An antibody Fv designed against RecX

The starting design was an antibody Fv modelled across a largely helical face of the regulatory protein RecX from Bacillota. None of these binders was made or assayed, so every structure and outcome here is a prediction.

RecX sequence: MRNSKPRRSAKEAALDCLSRRALTYYELETRLKNKGYNDGEINPVLEKLLEWGYLNDQELTLAYAKSRLKRFSRRRVQQDLLNRGLAPELIDQALKEVYSSADEYQQCLAFAEQWWLQEEKSWEHKNSSEKTRPKIPRELWIKQKIFRKLSQRGYSSEMVRSVLAEIHEDGDEDDGNLEDV

Starting Fv: VH: EVQLVESGGGLVQPGGSLRLSCAASGFTLIDYIMNWVRQAPGKGLEWVGEILSLAGVTTTHYAESVKGRFTISRDDSKNSLYLQMNSLKTEDTAVYYCAREPKNPFPFRKDVSKDFPWGQGTTVTVSS VL: DIVMTQTPLSLSVTPGQPASISCKSSQSLLDFFGNSLLNWVLQKPGQSPQRLIYEASKRDSGVPDRFSGSGSGTDFTLKISRVEAEDVGVYYCMQDFDVLTFGQGTKLEIK

The two are predicted to dock like this:
Amino acid sequence: MRNSKPRRSAKEAALDCLSRRALTYYELETRLKNKGYNDGEINPVLEKLLEWGYLNDQELTLAYAKSRLKRFSRRRVQQDLLNRGLAPELIDQALKEVYSSADEYQQCLAFAEQWWLQEEKSWEHKNSSEKTRPKIPRELWIKQKIFRKLSQRGYSSEMVRSVLAEIHEDGDEDDGNLEDV
Amino acid sequence: EVQLVESGGGLVQPGGSLRLSCAASGFTLIDYIMNWVRQAPGKGLEWVGEILSLAGVTTTHYAESVKGRFTISRDDSKNSLYLQMNSLKTEDTAVYYCAREPKNPFPFRKDVSKDFPWGQGTTVTVSS
Amino acid sequence: DIVMTQTPLSLSVTPGQPASISCKSSQSLLDFFGNSLLNWVLQKPGQSPQRLIYEASKRDSGVPDRFSGSGSGTDFTLKISRVEAEDVGVYYCMQDFDVLTFGQGTKLEIK
């Protein structure tokens, strides 16, 4: 008995496609349509492949993002994933996971360090006049200003708090590998 | 050590049949895409067909020039690949190679070697 | 099937001189992870084929660094910086994005 067209089932065709390489739901659906299968034949197969884990757009999106962001911009990677039929919210989740776990925190930290120097000067100016002198401790005043600026840039409150907790502490700070300024 | 050894070539008349074997060692055949590739005298390399498996489903694909006449199979207990050639034509005269193709590793599939080993080939001559 | 077009079909090269071979595919060879699934295969006289380059630019183990591959998507090049006598044979580009297809081959000879 031949295992070929038109007698080959949609299931057999789908597993054949997946035997060669990983595909998105959209890519596999498109290949099956191009082979002449109709939606009634395709949809039950795709549902079973999802159930069995042979299609997993979330895992595929994450693996793609981890690999490609080392060499390509976020915008380019996002567009490539959209073109492969992946849902925008899934792409956004994967890019935030890969990007924000290292790159976004480092960006936030770099801004905070840069602005700390600026806000120190702002505090000194306001503290020099009795009319404008802040009523709260210097470190807290500076952190509140930086918190507001980082929040305006769209960084999450959780990330901003973590960055500000790392950046400065008065008093019992350990002088491990930092030079005094 | 990965090895592929083809055998079963020989002289056969047009319309005849022949079965080629490829004995594999150093890896498990079912884990890879296996190919037959041929080379007619003085000509370039031509893909003949492939066999691959996923989730207990085995599929084969063939070049149009051999479709309906050639059948690829394997025996997992002997770790051997076969090419059954029927209704042979003079244009099937060639050296036949088996070759192992790497798989694309993804979460539901075993990560396997990126090497692309070829056998030494076996000669088929179709002549009256 | 993906058509592979290879140029030139023959080269005659003085030892020590460079050689360059072009390969074009009828469609993109980029896999899901952004690798170009283009291989360069050498068949020396009387031998079976052996892969030299995979994923367009990566050398197999034991391949001399005078061999380099470049290109992406549909256009690829194999370069030999200084041809040696042992480099004679037929060079094929081969894609493994889908079922295997080969270029016509480039016969490299020493002049």

Binder residues carry H: or L: for heavy or light chain, and unprefixed residues belong to RecX. Numbering is sequential along each chain.

CDR-H2 lay along a helix, with H:Leu54, H:Ala55 and H:Val57 around Leu15, while H:Thr59 and framework H:His61 hydrogen-bonded to Asp16. Arg20 formed salt bridges with H:Glu50 and L:Asp98. CDR-H3 placed H:Phe106 against Ala22, Glu59 and Leu60, and H:Phe108 against Tyr54. From CDR-L1, L:Phe32 and L:Phe33 covered a patch around Leu60. This design was the first reference, replaced only when a mutant outranked it.

The mutant H:V57T with H:T59S came out behind in the prediction. Valine had rested on Glu12 and Leu15, and threonine had both packed against and hydrogen-bonded to Asp16. No reliable pose emerged, but each edit removed a methyl group, which may have loosened the fit along the helix.

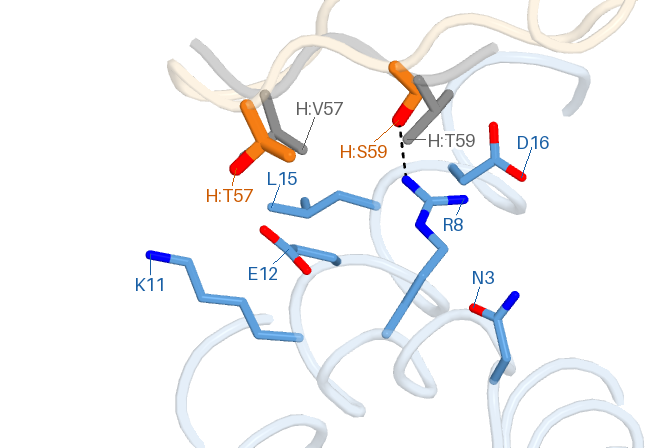
H:V57T and H:T59S near Glu12, Leu15 and Asp16, with old side chains gray, new ones orange and target residues blue. Throughout, dashed lines are the polar contacts of just the one model drawn; some don't hold up in repeat predictions, and the text doesn't count them.

Combining H:F108T, L:F97E and L:V99Q left the score about level. H:Thr108 traded packing on Tyr54 for a hydrogen bond to Glu59. L:Glu97 kept the backbone hydrogen bond to Arg21 and added packing and a salt bridge, while L:Gln99, like the valine, only grazed Arg20. Gains and losses may have cancelled, and the edits were not kept.

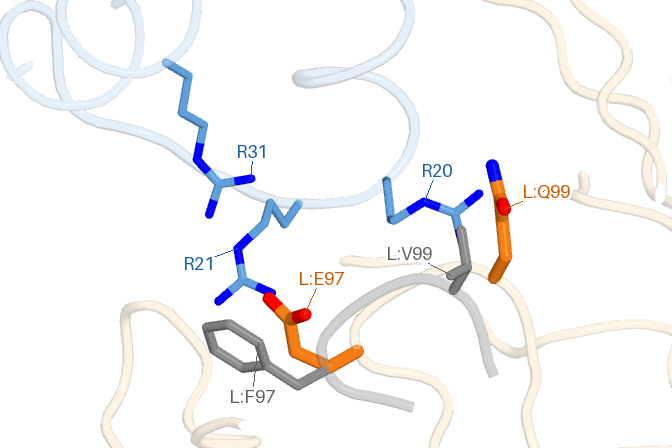
L:F97E and L:V99Q beside Arg20, Arg21 and Arg31.

H:V57I with L:F33V was inferior by the score. The first edit enlarged the side chain facing Glu12 and Leu15, and the second removed the ring lying on Leu60 and Ala63. Crowding or lost hydrophobic cover could have been responsible, but the mutant's placement was too uncertain to tell.

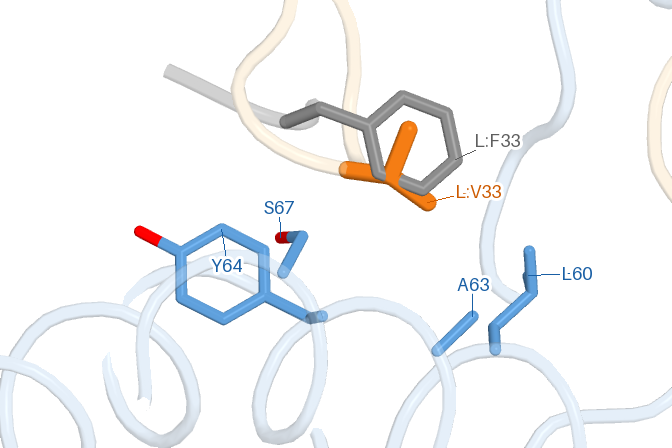
L:F33V with Leu60, Ala63 and Tyr64.

L:F97Y with L:V99P, both in CDR-L3, came out ahead in the prediction. Tyrosine retained the backbone bond to Arg21, packed against that residue and hydrogen-bonded to Arg31, as its added hydroxyl would allow. Proline settled against Arg20, which valine had scarcely reached, and may have stiffened the loop. Elsewhere H:Phe106 gained Tyr54 and L:Phe33 gained Tyr64, although L:Asp98 lost its salt bridge. Both edits entered the reference, their separate contributions unknown.

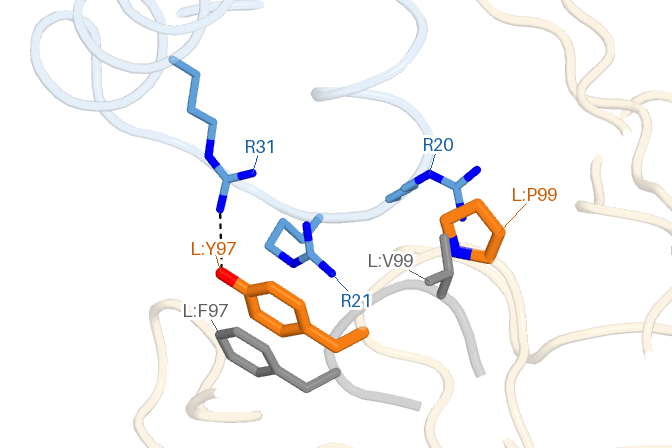
L:F97Y and L:V99P beside Arg20, Arg21 and Arg31.

On that background, H:T59D with L:F33T fell far behind in the prediction. H:Thr59 had packed on Asp16, so aspartate probably brought like charges together. L:Phe33 had covered Leu60, Ala63 and Tyr64, a surface threonine would struggle to span. Neither explanation could be checked without a dependable model of the complex.

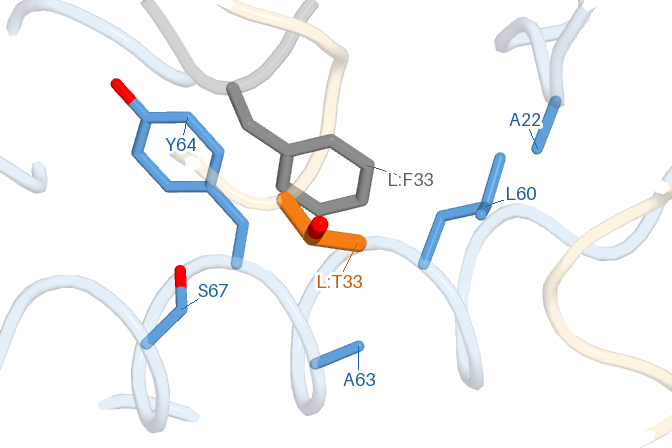
L:F33T with Leu60, Ala63 and Tyr64.

H:S53D with L:F32R was far inferior by the score, and its position on RecX was unresolved. H:Ser53 had only brushed Ser19, whereas L:Phe32 had nestled among Thr24, Leu60, Tyr64, Arg84 and Leu86. A positive charge in that largely nonpolar site, next to Arg84, seemed the likelier problem, though it was not tried alone.

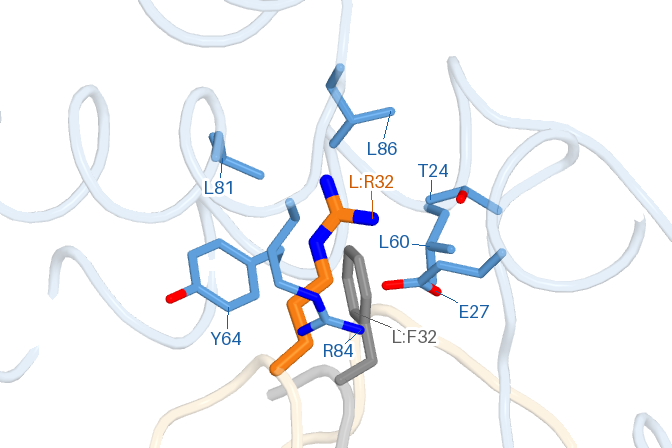
L:F32R laid onto the reference pose, among Thr24, Leu60, Tyr64, Arg84 and Leu86.

The pair L:L37P and L:D98N came out far behind and could not be placed reliably. Both original residues had lain at the fringe of Arg21, with the aspartate also near Arg20. Such faint contacts did not explain the drop. Proline may have distorted CDR-L1, or the negative charge may have mattered at a distance.

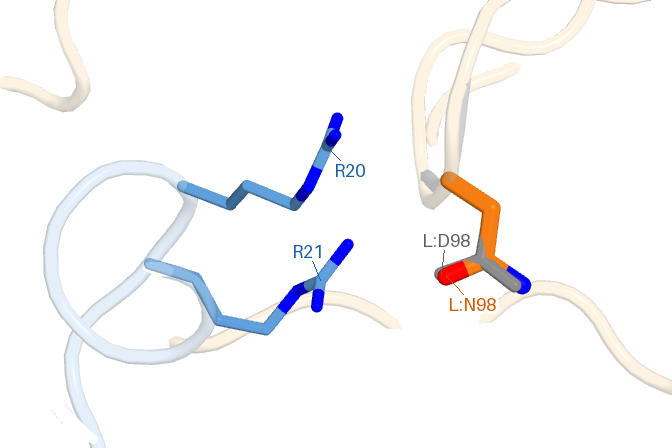
L:D98N laid onto the reference pose near Arg20 and Arg21.

H:E50Y, H:S53G and L:D31N together were much inferior by the score. H:Glu50 had formed a salt bridge with Arg20, while the other two had made only glancing contact with Ser19 and Arg84, respectively. Replacing the carboxylate with a bulky neutral ring was a plausible cause, although no trustworthy pose was available to support it.

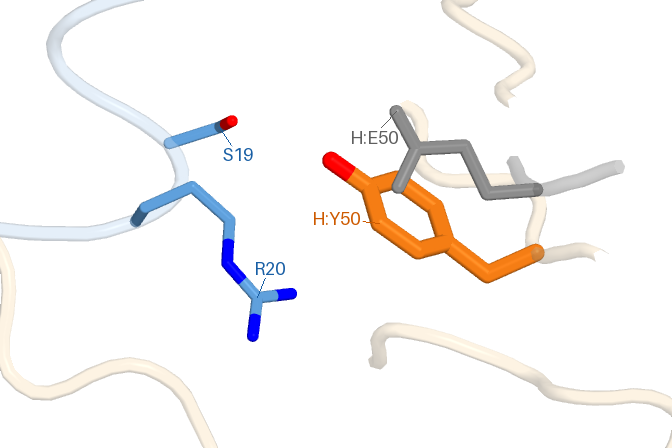
H:E50Y beside Ser19 and Arg20.

With H:T59Y and L:P99W, the mutant came out behind in the prediction. Threonine had fitted against Asp16 and proline against Arg20. Large aromatic side chains may have been hard to accommodate there, but the new contacts remained uncertain.

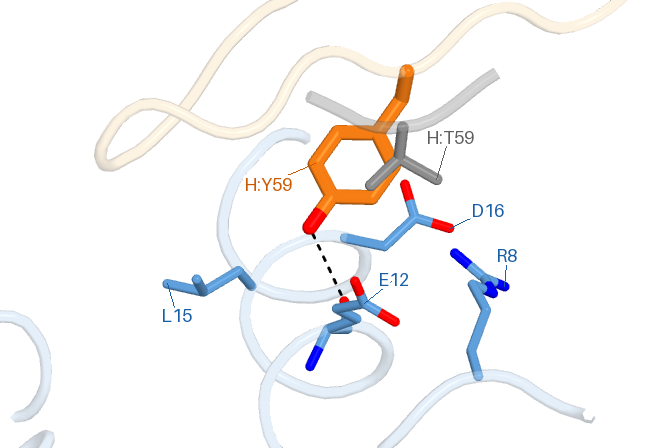
H:T59Y near Arg8, Glu12, Leu15 and Asp16.

H:F108N with L:F33Y roughly tied with the reference. H:Phe108, which in this reference lay on Glu59, Leu60 and Ala63, gave way to an asparagine against Tyr54. L:Tyr33 kept Ala63, lost Leu60 and Tyr64, and moved its backbone hydrogen bond from Arg68 to Ser67, while L:Phe32 lost its bond to Arg84. The interface apparently tolerated this rearrangement, but neither edit was carried forward.

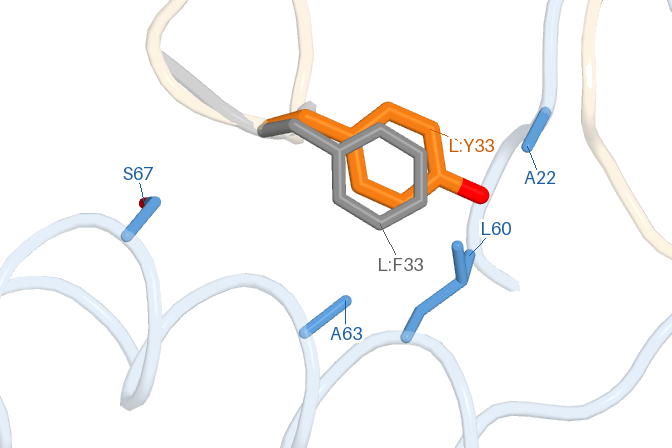
L:F33Y near Leu60, Ala63 and Ser67, with the old binder laid onto the new pose.

H:T59Y with H:N104D proved far inferior by the score, with no convincing binding mode. H:Asn104 had hydrogen-bonded to the Ser19 backbone and packed on Arg20. Aspartate might look attractive beside arginine, but it cannot replace an amide as a hydrogen-bond donor. Tyrosine again displaced the threonine facing Asp16, so the blame could not be divided.

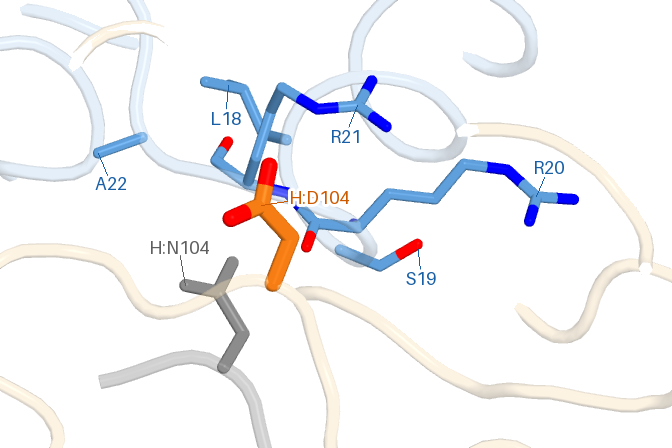
H:N104D laid onto the reference pose near Ser19, Arg20 and Arg21.

The H:F108W and L:P99E mutant came out behind in the prediction. Tryptophan kept Glu59 and Leu60, exchanged Ala63 for Ala22 and Asn56, and hydrogen-bonded to the Gly53 backbone. Glutamate hardly reached Arg20, losing proline's packing without forming a salt bridge. CDR-H2 gained Trp52 and Lys11, but H:Leu54 left Ser19. These mixed changes offered no clear explanation.

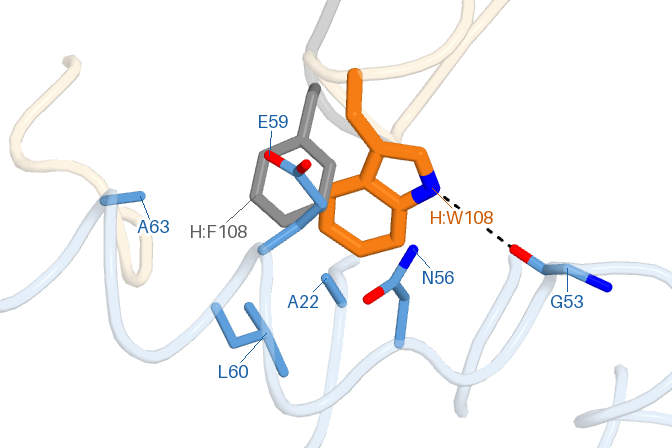
H:F108W among Ala22, Gly53, Asn56, Glu59 and Leu60.

H:I30S with L:Y97L was inferior by the score and yielded no settled pose. H:Ile30 had made no consistent target contact, whereas L:Tyr97 had packed on Arg21 and hydrogen-bonded to Arg31. Leucine lacks both ring and hydroxyl, which may have mattered, though an indirect effect through CDR-H1 remained possible.

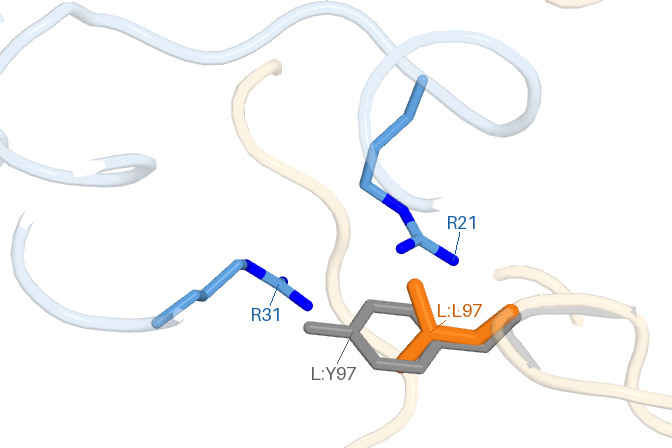
L:Y97L laid onto the reference pose beside Arg21 and Arg31.

The combination of H:A55F, H:V57Y and L:D98Q finished far behind in the prediction. Alanine had sat against Leu15 and Tyr54, and valine against Glu12 and Leu15, so two rings may have pushed CDR-H2 off the helix. Glutamine also removed a negative charge near Arg20 and Arg21. The complex was too poorly defined to distinguish these effects.

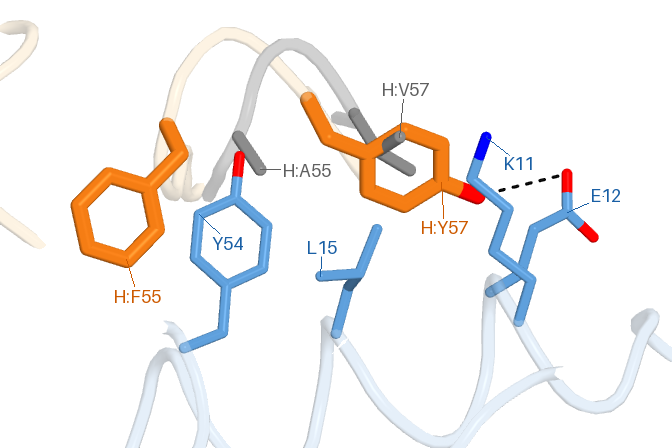
H:A55F and H:V57Y near Lys11, Glu12, Leu15 and Tyr54.

H:L52K with H:F106S was far superior by the score. Leucine had packed on Ser19; lysine kept that contact and reached Asp16 to form a salt bridge, despite lying near the like charge of Arg20. H:Ser106 retained Ala22 but released Tyr54, while H:Pro107 gained Asn56 and H:Phe108 gained Leu18. H:His61 also packed on Asp16, and L:Pro99 lost its packing on Arg20. The new charge pair, a resettled CDR-H3 or both could have produced the gain, and this mutant became the reference.

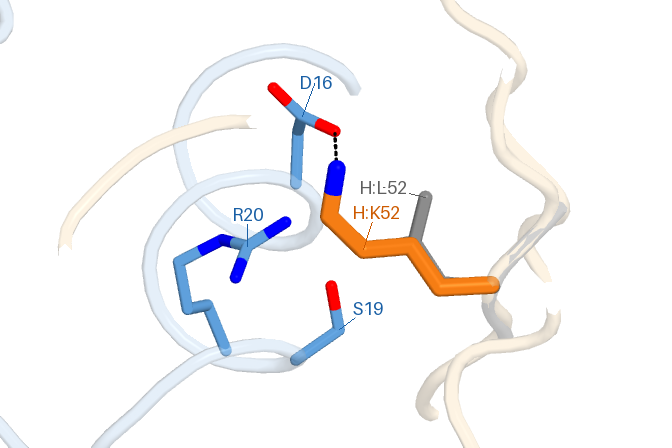
H:L52K with Asp16, Ser19 and Arg20.

Adding H:F108G, H:S113D and L:D96N put the mutant ahead in the prediction. Glycine gave up the ring's packing on Leu18 and Tyr54 for a backbone-to-backbone hydrogen bond with Gly53, and H:Pro107 picked up Tyr54. Removing the side chain perhaps let the loop approach more closely. H:Asp113, like the serine, had no persistent contact, and L:Asn96 lost the backbone bond to Arg20, only skimming it and Arg21. All three were kept, with no way to credit any one.

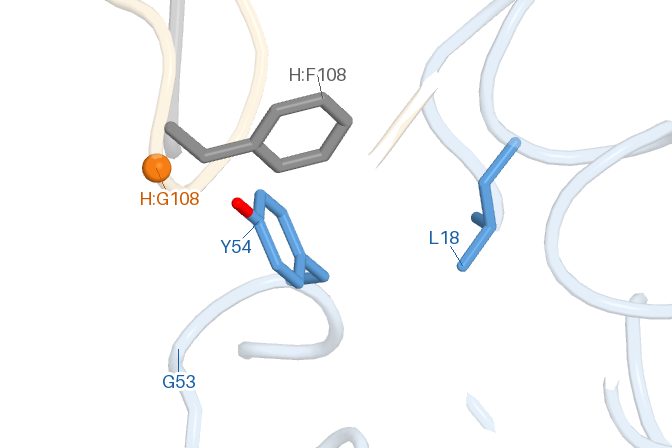
H:F108G beside Leu18, Gly53 and Tyr54.

That mutant was the best overall and far superior to the start by the score, although its predicted interface was only moderately confident. It carried H:L52K, H:F106S, H:F108G, H:S113D, L:D96N, L:F97Y and L:V99P.

Final Fv: VH: EVQLVESGGGLVQPGGSLRLSCAASGFTLIDYIMNWVRQAPGKGLEWVGEIKSLAGVTTTHYAESVKGRFTISRDDSKNSLYLQMNSLKTEDTAVYYCAREPKNPSPGRKDVDKDFPWGQGTTVTVSS VL: DIVMTQTPLSLSVTPGQPASISCKSSQSLLDFFGNSLLNWVLQKPGQSPQRLIYEASKRDSGVPDRFSGSGSGTDFTLKISRVEAEDVGVYYCMQNYDPLTFGQGTKLEIK

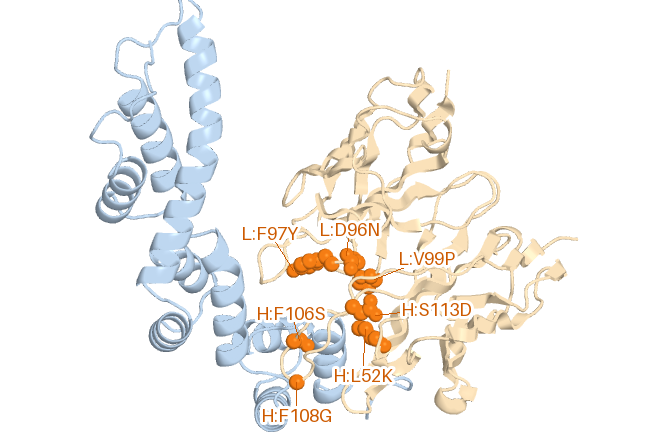
The whole final complex, with RecX pale blue, the binder pale orange and side chains that differ from the start as orange spheres.

Since edits always came in groups, the lessons for single positions remained inferences. The predictions favored complementary charges along the helix bearing Asp16 and Arg20: H:Lys52, H:Thr59 and H:His61 around the aspartate, and H:Glu50 and H:Glu101 against the arginine. Beside these, they favored aliphatic packing on Leu15 from H:Leu54 and the compact H:Ala55 and H:Val57. On the light chain, they favored aromatic rings at L:32 and L:33 over the Leu60, Ala63 and Tyr64 patch, and tyrosine at L:97 against Arg21. In CDR-H3, small residues at H:106 and H:108 went with the best results, leaving H:Pro107 to pack and the backbone to meet Gly53.

The predictions argued against designs with added bulk at H:55, H:57 or H:59, an acid facing Asp16, or loss of the H:Glu50 charge or the CDR-L1 rings. In these models, RecX preferred matched charges and closely fitting loops to larger side chains.